# Mutations at the interface of a nanobody with a phage DnaQ-like subunit

The starting design was a 125-residue nanobody (VHH) modelled against a DnaQ-like DNA polymerase III subunit from unclassified Caudoviricetes. It sat with its CDR2 and CDR3 loops along a target strand and reached across to a helix. All structures and binding effects described here came from computational prediction and are plausible estimates, not measurements.

Target sequence: MTKPIYLVWDAETTGIDVHEDRIVQWFMATADAEGNLLDKWQWFINPGIPVPEEASAVHGLTTEWLQENGQDPKEALNEIRLVFLENLDLIHVAFNMAFDLSILDAEFKRHSVSENFGSYMRDKARLVDAIVIDRHHDKYRKGKRTLEAQAKHYGVPFNPDEAHDAAYDVEATAKVTVKVLEKFGTPTTSEQASWYAEWSRGLQEYLRRSDPDAIVDSEWPLKTKGD

Starting nanobody: DVQLVESGGGLVQPGGSLRLSCAASGRDISRDSVGWFRQAPGKAREFVVAIAANGWTFDAVSLEGRFTISRDNAKNTVYLQINSLRPEDTAVYYCASSPRRGNRISERSYRYDYWGQGTLVTVSS

In silico complex, binder last:
Amino acid sequence: MTKPIYLVWDAETTGIDVHEDRIVQWFMATADAEGNLLDKWQWFINPGIPVPEEASAVHGLTTEWLQENGQDPKEALNEIRLVFLENLDLIHVAFNMAFDLSILDAEFKRHSVSENFGSYMRDKARLVDAIVIDRHHDKYRKGKRTLEAQAKHYGVPFNPDEAHDAAYDVEATAKVTVKVLEKFGTPTTSEQASWYAEWSRGLQEYLRRSDPDAIVDSEWPLKTKGD
Amino acid sequence: DVQLVESGGGLVQPGGSLRLSCAASGRDISRDSVGWFRQAPGKAREFVVAIAANGWTFDAVSLEGRFTISRDNAKNTVYLQINSLRPEDTAVYYCASSPRRGNRISERSYRYDYWGQGTLVTVSS
Repeated sequence: MTKPIYLVWDAETTGIDVHEDRIVQWFMATADAEGNLLDKWQWFINPGIPVPEEASAVHGLTTEWLQENGQDPKEALNEIRLVFLENLDLIHVAFNMAFDLSILDAEFKRHSVSENFGSYMRDKARLVDAIVIDRHHDKYRKGKRTLEAQAKHYGVPFNPDEAHDAAYDVEATAKVTVKVLEKFGTPTTSEQASWYAEWSRGLQEYLRRSDPDAIVDSEWPLKTKGD
Repeated sequence: DVQLVESGGGLVQPGGSLRLSCAASGRDISRDSVGWFRQAPGKAREFVVAIAANGWTFDAVSLEGRFTISRDNAKNTVYLQINSLRPEDTAVYYCASSPRRGNRISERSYRYDYWGQGTLVTVSS
């Protein structure tokens, strides 16, 4: 019998502001040692605010569709929380995890589901973010570091025709993560936080060459500024 | 007492279609995750397709989209539409439900609490 090793998660949202934007789709799955998905969960959530056209253009979910088909946020978030609680002992995976965890934490607070979920995950969970690990160990590789680019780099099959399926993208995330961990080992959450902070400071210095007031938030896996 | 009863199996020709039914009694399955599994002679039981309480569905990639699940909550019944039948689709088909995690779809049979007795589908060679 195949044993779950990873819990992989992914969100679609109204926008990129982890403190103000809302989750419109949450997908999570357990995965085995090879990154094959086992148990899968998907929620579509009515965010209670309009979905901007630019967000809908990316993920295909419209204000009207979510009003008719989306679940109540508090109900969905309570269900999501239970899946996390049942799988706390697994290695938790997201691609660009600070976004997903921070917006989920804000939603839990907004809907009175949990006041401390994000900080609990940061402090107690085994967390892995392939982009943080890859970028730290292979600093000089040129080009994009998107999920598709990493899949190609690590030899994970990636069919563009299936890239619009949430289960497909999460499985690709799991498989890329397995390859990254095989190559570089499994770091601690604290090590990744340090690597992210180092990268963030470097990016901020670069951006300040054009915009002296540029700020790059250096927190990972949880953005707490604006609480 | 909870019962799941499959029906609609039988002998069909290759290329044909068949619709199986899974009628539930003893509990309302409208908020359950319901899956179809099959077991060919001499083989392990395998996942076919499932539907979650919120309506999303997931089918086994190897079956190439030939299997479609639907739910009629008014009749407390779930259906499996099988198209383009092949001899290798010959199997006993089981429905199964998971009440505690209605939005979970699992390919693993142990995740399902209630099982029907199965209905035989035979595709002539």

Residues are numbered sequentially along each chain, not by an antibody scheme. In CDR2, Trp56 lay against target Phe27, Lys40, Trp41 and Gln42, Phe58 rested on target Lys40, and Asn54 hydrogen-bonded to the backbone of target Gln42. In CDR3, Arg104, Ser106, Arg108 and Arg111 gathered around target Asp39, Ile105 and Glu107 engaged target Lys40, and Arg101 and Asn103 reached the target's helical Glu86 and Glu79, respectively. Each mutant was built from and compared with the incumbent, the best design up to that point.

## Arginine 101 to leucine

Engineered into the starting design, the arginine 101 to leucine mutation loosened predicted binding. Arg101 had formed a salt bridge with target Glu86, which leucine cannot supply. That loss was a likely cause, although the mutant could not be placed reliably on the target.

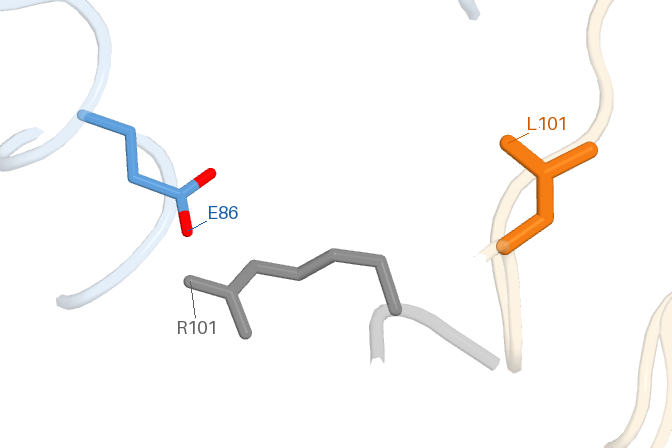
Arginine 101 to leucine, with the old side chain in gray, the new one in orange and target Glu86 in blue. Here and below, any dashes link polar atoms that lie close in one sampled model; the description keeps to bonds found in a majority of the models.

## Isoleucine 105 to leucine

Isoleucine 105 to leucine amounted to a downgrade in modelled binding. Ile105 had made a main-chain hydrogen bond to the backbone of target Lys40. Leucine could in principle do the same, and with the mutant's placement uncertain, the contacts left the result unexplained.

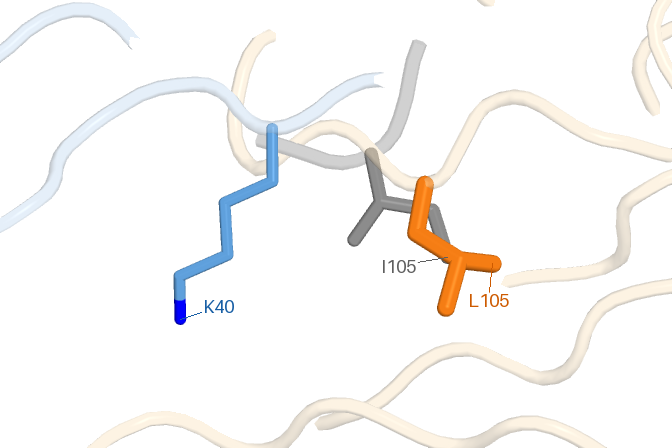
Isoleucine 105 to leucine beside target Lys40.

## Glutamate 107 to tryptophan

The glutamate 107 to tryptophan mutant was dropped, as it was predicted to bind worse. Glu107 had formed a salt bridge with target Lys40. No dependable binding geometry emerged, but a bulky, neutral indole would forfeit that charge pairing.

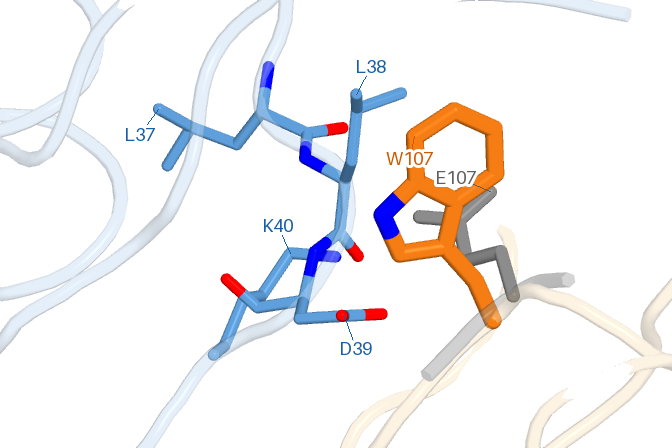
Glutamate 107 to tryptophan, overlaid on the earlier design's pose, with target Leu37, Leu38, Asp39 and Lys40.

## Phenylalanine 58 to aspartate

With phenylalanine 58 changed to aspartate, the nanobody was predicted to associate more readily, and it became the incumbent. Packing against target Lys40 gave way to a salt bridge, while binder Glu107 lost its own bridge to that lysine. Binder Asn103 gained a main-chain hydrogen bond with target Gln42 and a hydrogen bond to target Gln71, so the benefit may have arisen partly away from the mutation.

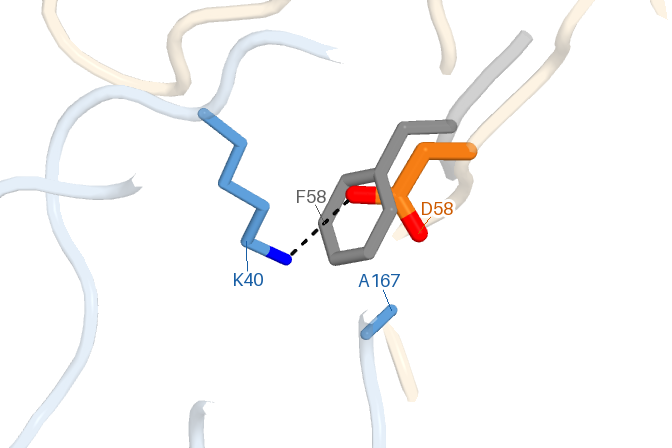
Phenylalanine 58 to aspartate with target Lys40 and Ala167.

## Tyrosine 110 to tryptophan and arginine 111 to aspartate

Introduced together, tyrosine 110 to tryptophan and arginine 111 to aspartate greatly weakened predicted binding. Tyr110 had made no steady target contact, whereas Arg111 had formed a salt bridge with target Asp39. Charge reversal beside that carboxylate was the more obvious suspect, but the mutations were not separated and the complex was poorly defined.

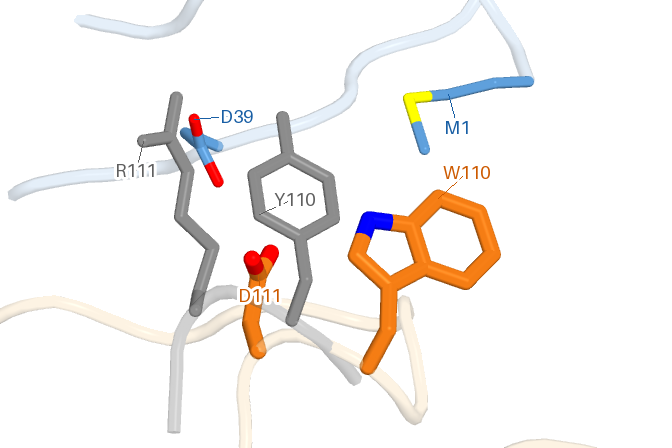
Tyrosine 110 to tryptophan and arginine 111 to aspartate with target Met1 and Asp39.

## Arginine 104 to tyrosine

Arginine 104 to tyrosine was a step down in computed binding. Tyrosine kept the packing on target Trp41 and added a hydrogen bond to target Asp39. Binder Glu107 also regained its bridge to target Lys40 and paired backbones with target Leu38. However, binder Arg101 lost its bridge to target Glu86, and binder Arg108 lost a hydrogen bond to the backbone of target Thr2. These losses may have outweighed the gains.

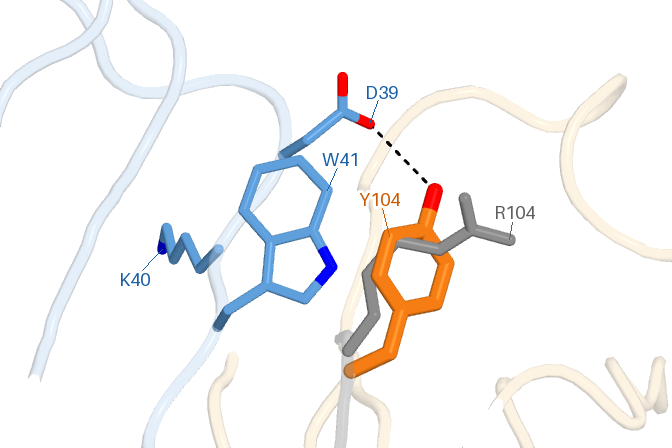
Arginine 104 to tyrosine with target Asp39, Lys40 and Trp41.

## Arginine 101 to leucine on the Asp58 background

The arginine 101 to leucine mutant of the Asp58 incumbent was discarded, with far worse predicted binding. Its position on the target was again unresolved. Setbacks on both backgrounds suggested that the salt bridge to target Glu86 helped anchor CDR3.

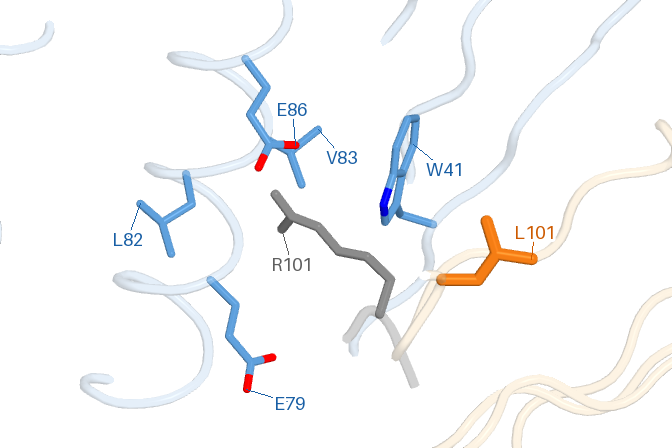
Arginine 101 to leucine with target Trp41, Glu79, Leu82, Val83 and Glu86.

## Isoleucine 105 to leucine on the Asp58 background

Carrying isoleucine 105 to leucine, the nanobody was expected to associate less readily than the incumbent. The backbone bond to target Lys40 survived, but binder Asn54 lost its hydrogen bond to target Gln42. Altered side-chain branching may therefore have disturbed the seating of CDR2.

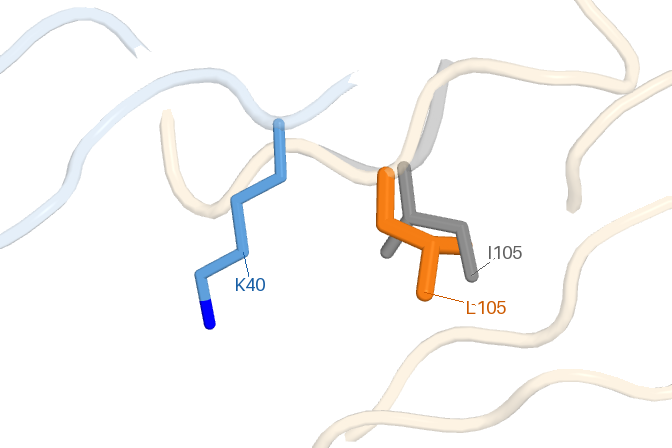
Isoleucine 105 to leucine with target Lys40.

## Serine 106 to aspartate

Built into the incumbent, serine 106 to aspartate sharply loosened modelled binding. Ser106 had hydrogen-bonded to target Asp39. The mutant had no trustworthy placement, but repulsion between neighbouring carboxylates was a plausible cause.

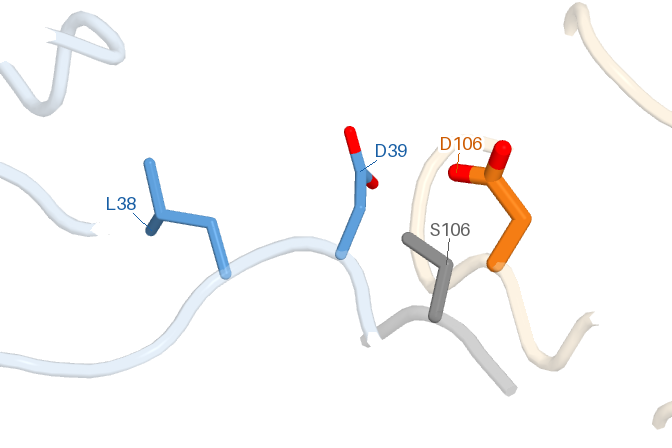
Serine 106 to aspartate with target Leu38 and Asp39.

## Asparagine 103 to glycine and isoleucine 105 to phenylalanine

Asparagine 103 to glycine with isoleucine 105 to phenylalanine was a large predicted downgrade. Asn103 had hydrogen-bonded to target Gln42, Gln71 and Glu79 and lain against target Trp43, while Ile105 had paired with the backbone of target Lys40. Glycine removes the amide side chain and phenylalanine adds bulk, so either could have produced the ill-defined complex.

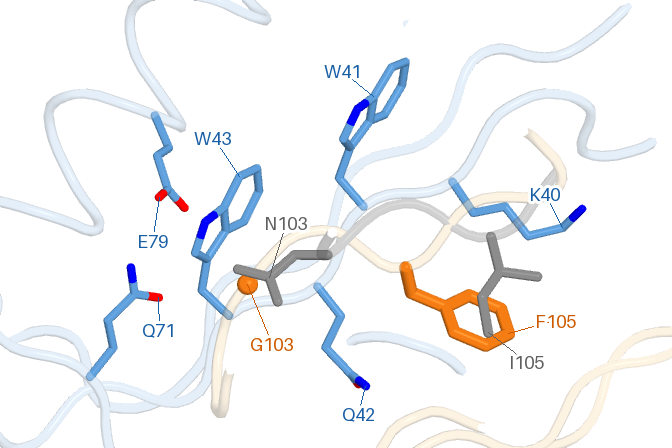
Asparagine 103 to glycine and isoleucine 105 to phenylalanine with target Lys40, Trp41, Gln42, Trp43, Gln71 and Glu79.

## Isoleucine 105 to valine

The isoleucine 105 to valine mutant was set aside for weaker predicted binding. Its geometry was too uncertain to show whether the backbone bond to target Lys40 persisted. Valine keeps the β-branch but is one carbon smaller, suggesting that branching alone was insufficient.

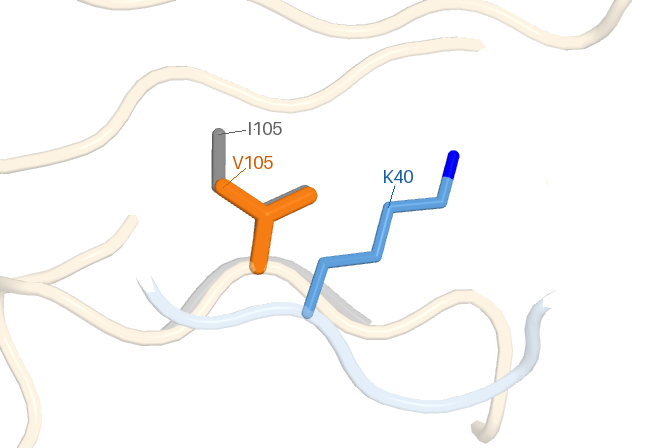
Isoleucine 105 to valine beside target Lys40.

## Isoleucine 105 to valine and arginine 111 to lysine

With both isoleucine 105 to valine and arginine 111 to lysine, the nanobody was predicted to associate far less readily. Neither the backbone bond to target Lys40 nor the bridge to target Asp39 could be assessed reliably. Because valine alone had cost less, lysine probably added to the loss, perhaps because it lacks arginine's reach and forked hydrogen-bonding group.

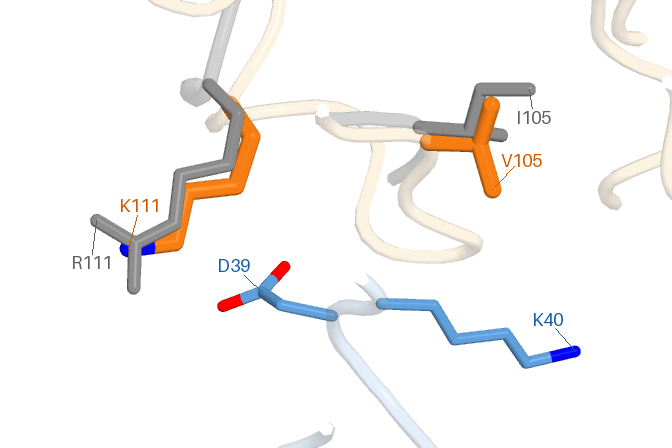
Isoleucine 105 to valine and arginine 111 to lysine with target Asp39 and Lys40.

## Aspartate 58 to asparagine and isoleucine 105 to phenylalanine

Engineered into the incumbent, aspartate 58 to asparagine and isoleucine 105 to phenylalanine greatly loosened computed binding. Both positions had engaged target Lys40, through a salt bridge and a backbone bond, respectively. No credible arrangement emerged, and the effects of lost charge and added bulk could not be separated.

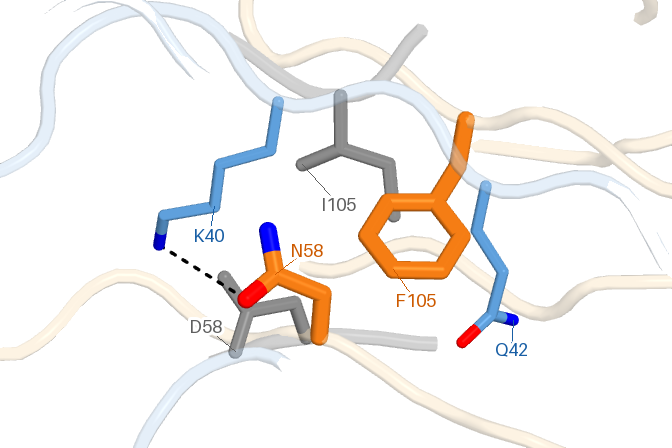
Aspartate 58 to asparagine and isoleucine 105 to phenylalanine with target Lys40 and Gln42.

## Isoleucine 105 to arginine

Isoleucine 105 to arginine represented a severe downgrade in predicted binding. The backbone pairing with target Lys40 could no longer be established with confidence. As with leucine and valine, the shape may have been unsuitable, here compounded by positive charge near the target lysine.

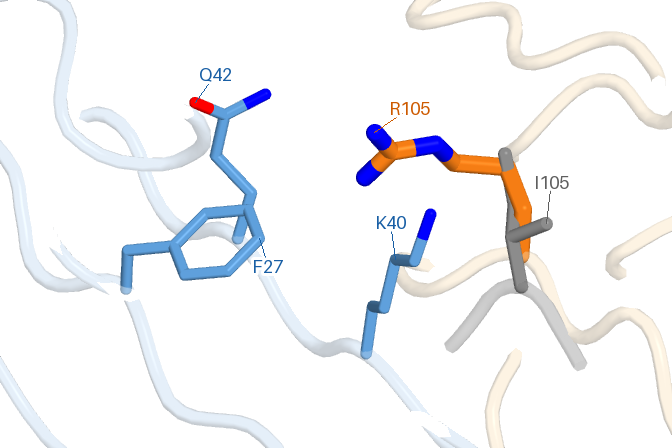
Isoleucine 105 to arginine, overlaid on the earlier design's pose, with target Phe27, Lys40 and Gln42.

## Tryptophan 56 to phenylalanine

The tryptophan 56 to phenylalanine mutant was a keeper, with far better predicted binding, and Phe56 joined Asp58 in the incumbent. Like the indole, the smaller ring contacted target Phe27, Lys40, Trp41 and Gln42. Binder Asp58 gained packing on target Lys40, while binder Asn103 lost its contacts with target Gln42, Trp43 and Gln71. Phenylalanine may have fitted more comfortably, but the contacts did not explain so large a gain.

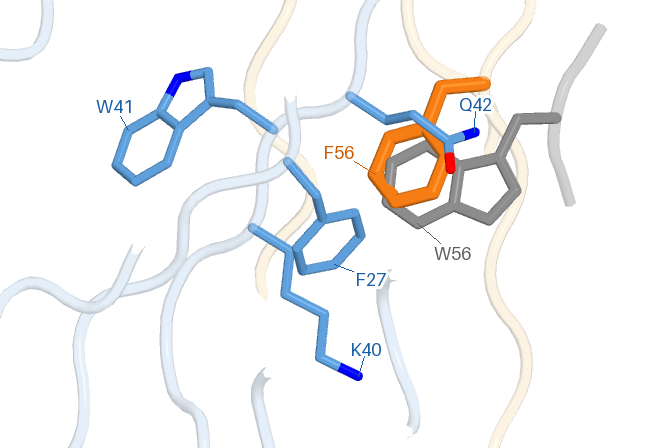
Tryptophan 56 to phenylalanine with target Phe27, Lys40, Trp41 and Gln42.

## Aspartate 58 to tyrosine and arginine 108 to leucine

With aspartate 58 to tyrosine and arginine 108 to leucine, the nanobody was predicted to associate far more readily, and both mutations were carried forward. Tyr58 gave up the salt bridge but still lay against target Lys40. Leu108 settled onto target Thr2 and Leu38, which arginine had only grazed. Binder Glu107 recovered its bridge to target Lys40 and paired backbones with target Leu38, and binder Tyr110 hydrogen-bonded to the backbone of target Thr2. Better nonpolar packing and less competition for the lysine could both have helped, but neither mutation was tested alone.

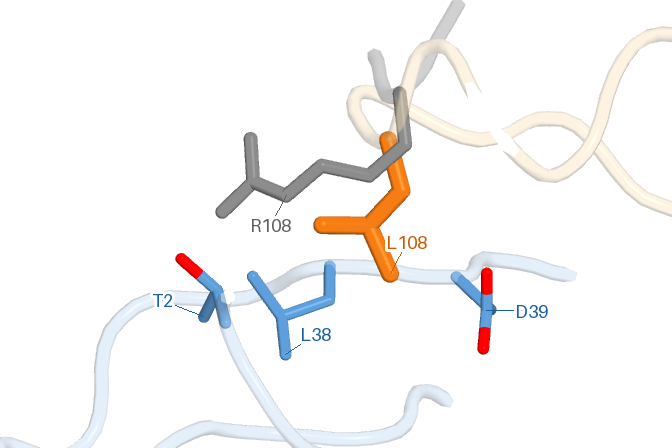
Arginine 108 to leucine with target Thr2, Leu38 and Asp39.

## Asparagine 103 to glutamate and tyrosine 110 to valine

Added to the incumbent, asparagine 103 to glutamate and tyrosine 110 to valine greatly weakened predicted binding. At position 103, a hydrogen bond to target Glu79 became a close approach of like charges. Val110 lost the tyrosine's packing on target Met1 and its bond to target Thr2. Either change could have accounted for the decline.

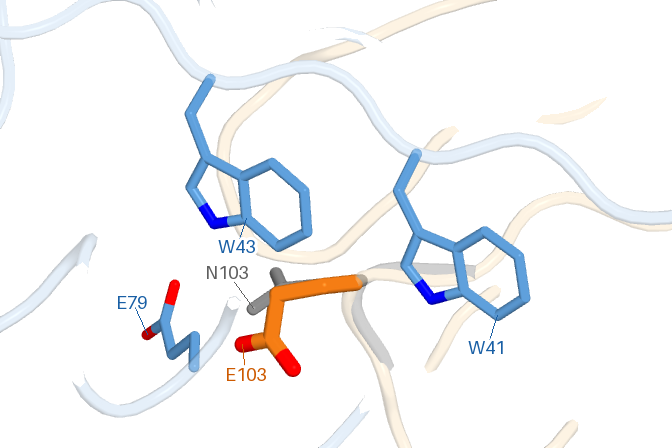
Asparagine 103 to glutamate with target Trp41, Trp43 and Glu79.

## The resulting design and the target's preferences

The best design differed from the start by tryptophan 56 to phenylalanine, phenylalanine 58 to tyrosine (by way of aspartate) and arginine 108 to leucine. Its predicted binding was far better than that of the start, and its interface was modelled with confidence.

Final nanobody: DVQLVESGGGLVQPGGSLRLSCAASGRDISRDSVGWFRQAPGKAREFVVAIAANGFTYDAVSLEGRFTISRDNAKNTVYLQINSLRPEDTAVYYCASSPRRGNRISELSYRYDYWGQGTLVTVSS

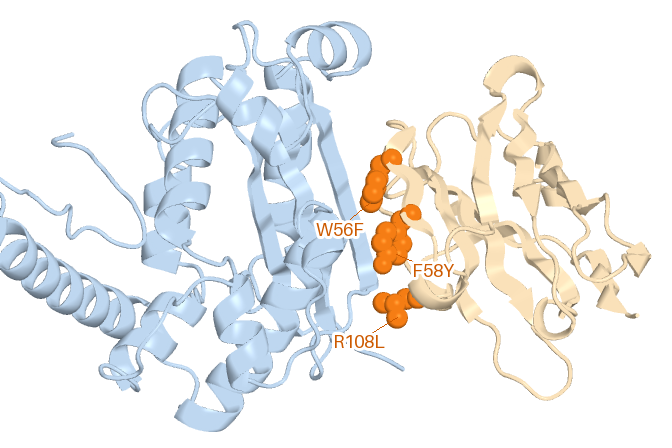
The final complex, with the target in pale blue, the binder in pale orange and side chains that differ from the start as orange spheres.

The predictions favored a binder that followed the target's Leu38 to Gln42 strand, hydrogen-bonding to its backbone through Asn54, Ile105 and Glu107. They preferred phenylalanine to tryptophan at binder position 56 and, as a pair, tyrosine at 58 and leucine at 108, with Glu107 supplying the countercharge to target Lys40. The target's acidic residues were best met by cations or neutral hydrogen-bond donors: binder Arg104, Ser106 and Arg111 at Asp39, binder Arg101 at Glu86, and binder Asn103 at Glu79. Binder Tyr110 covered the target's N-terminus.

The predictions disfavored removing Arg101, putting aromatics at 104 or 107, and designs that placed carboxylates at 103, 106 or 111, opposite target acids. They also disfavored every replacement tried for Ile105, even conservative ones, although its only identified target contact ran through the backbone.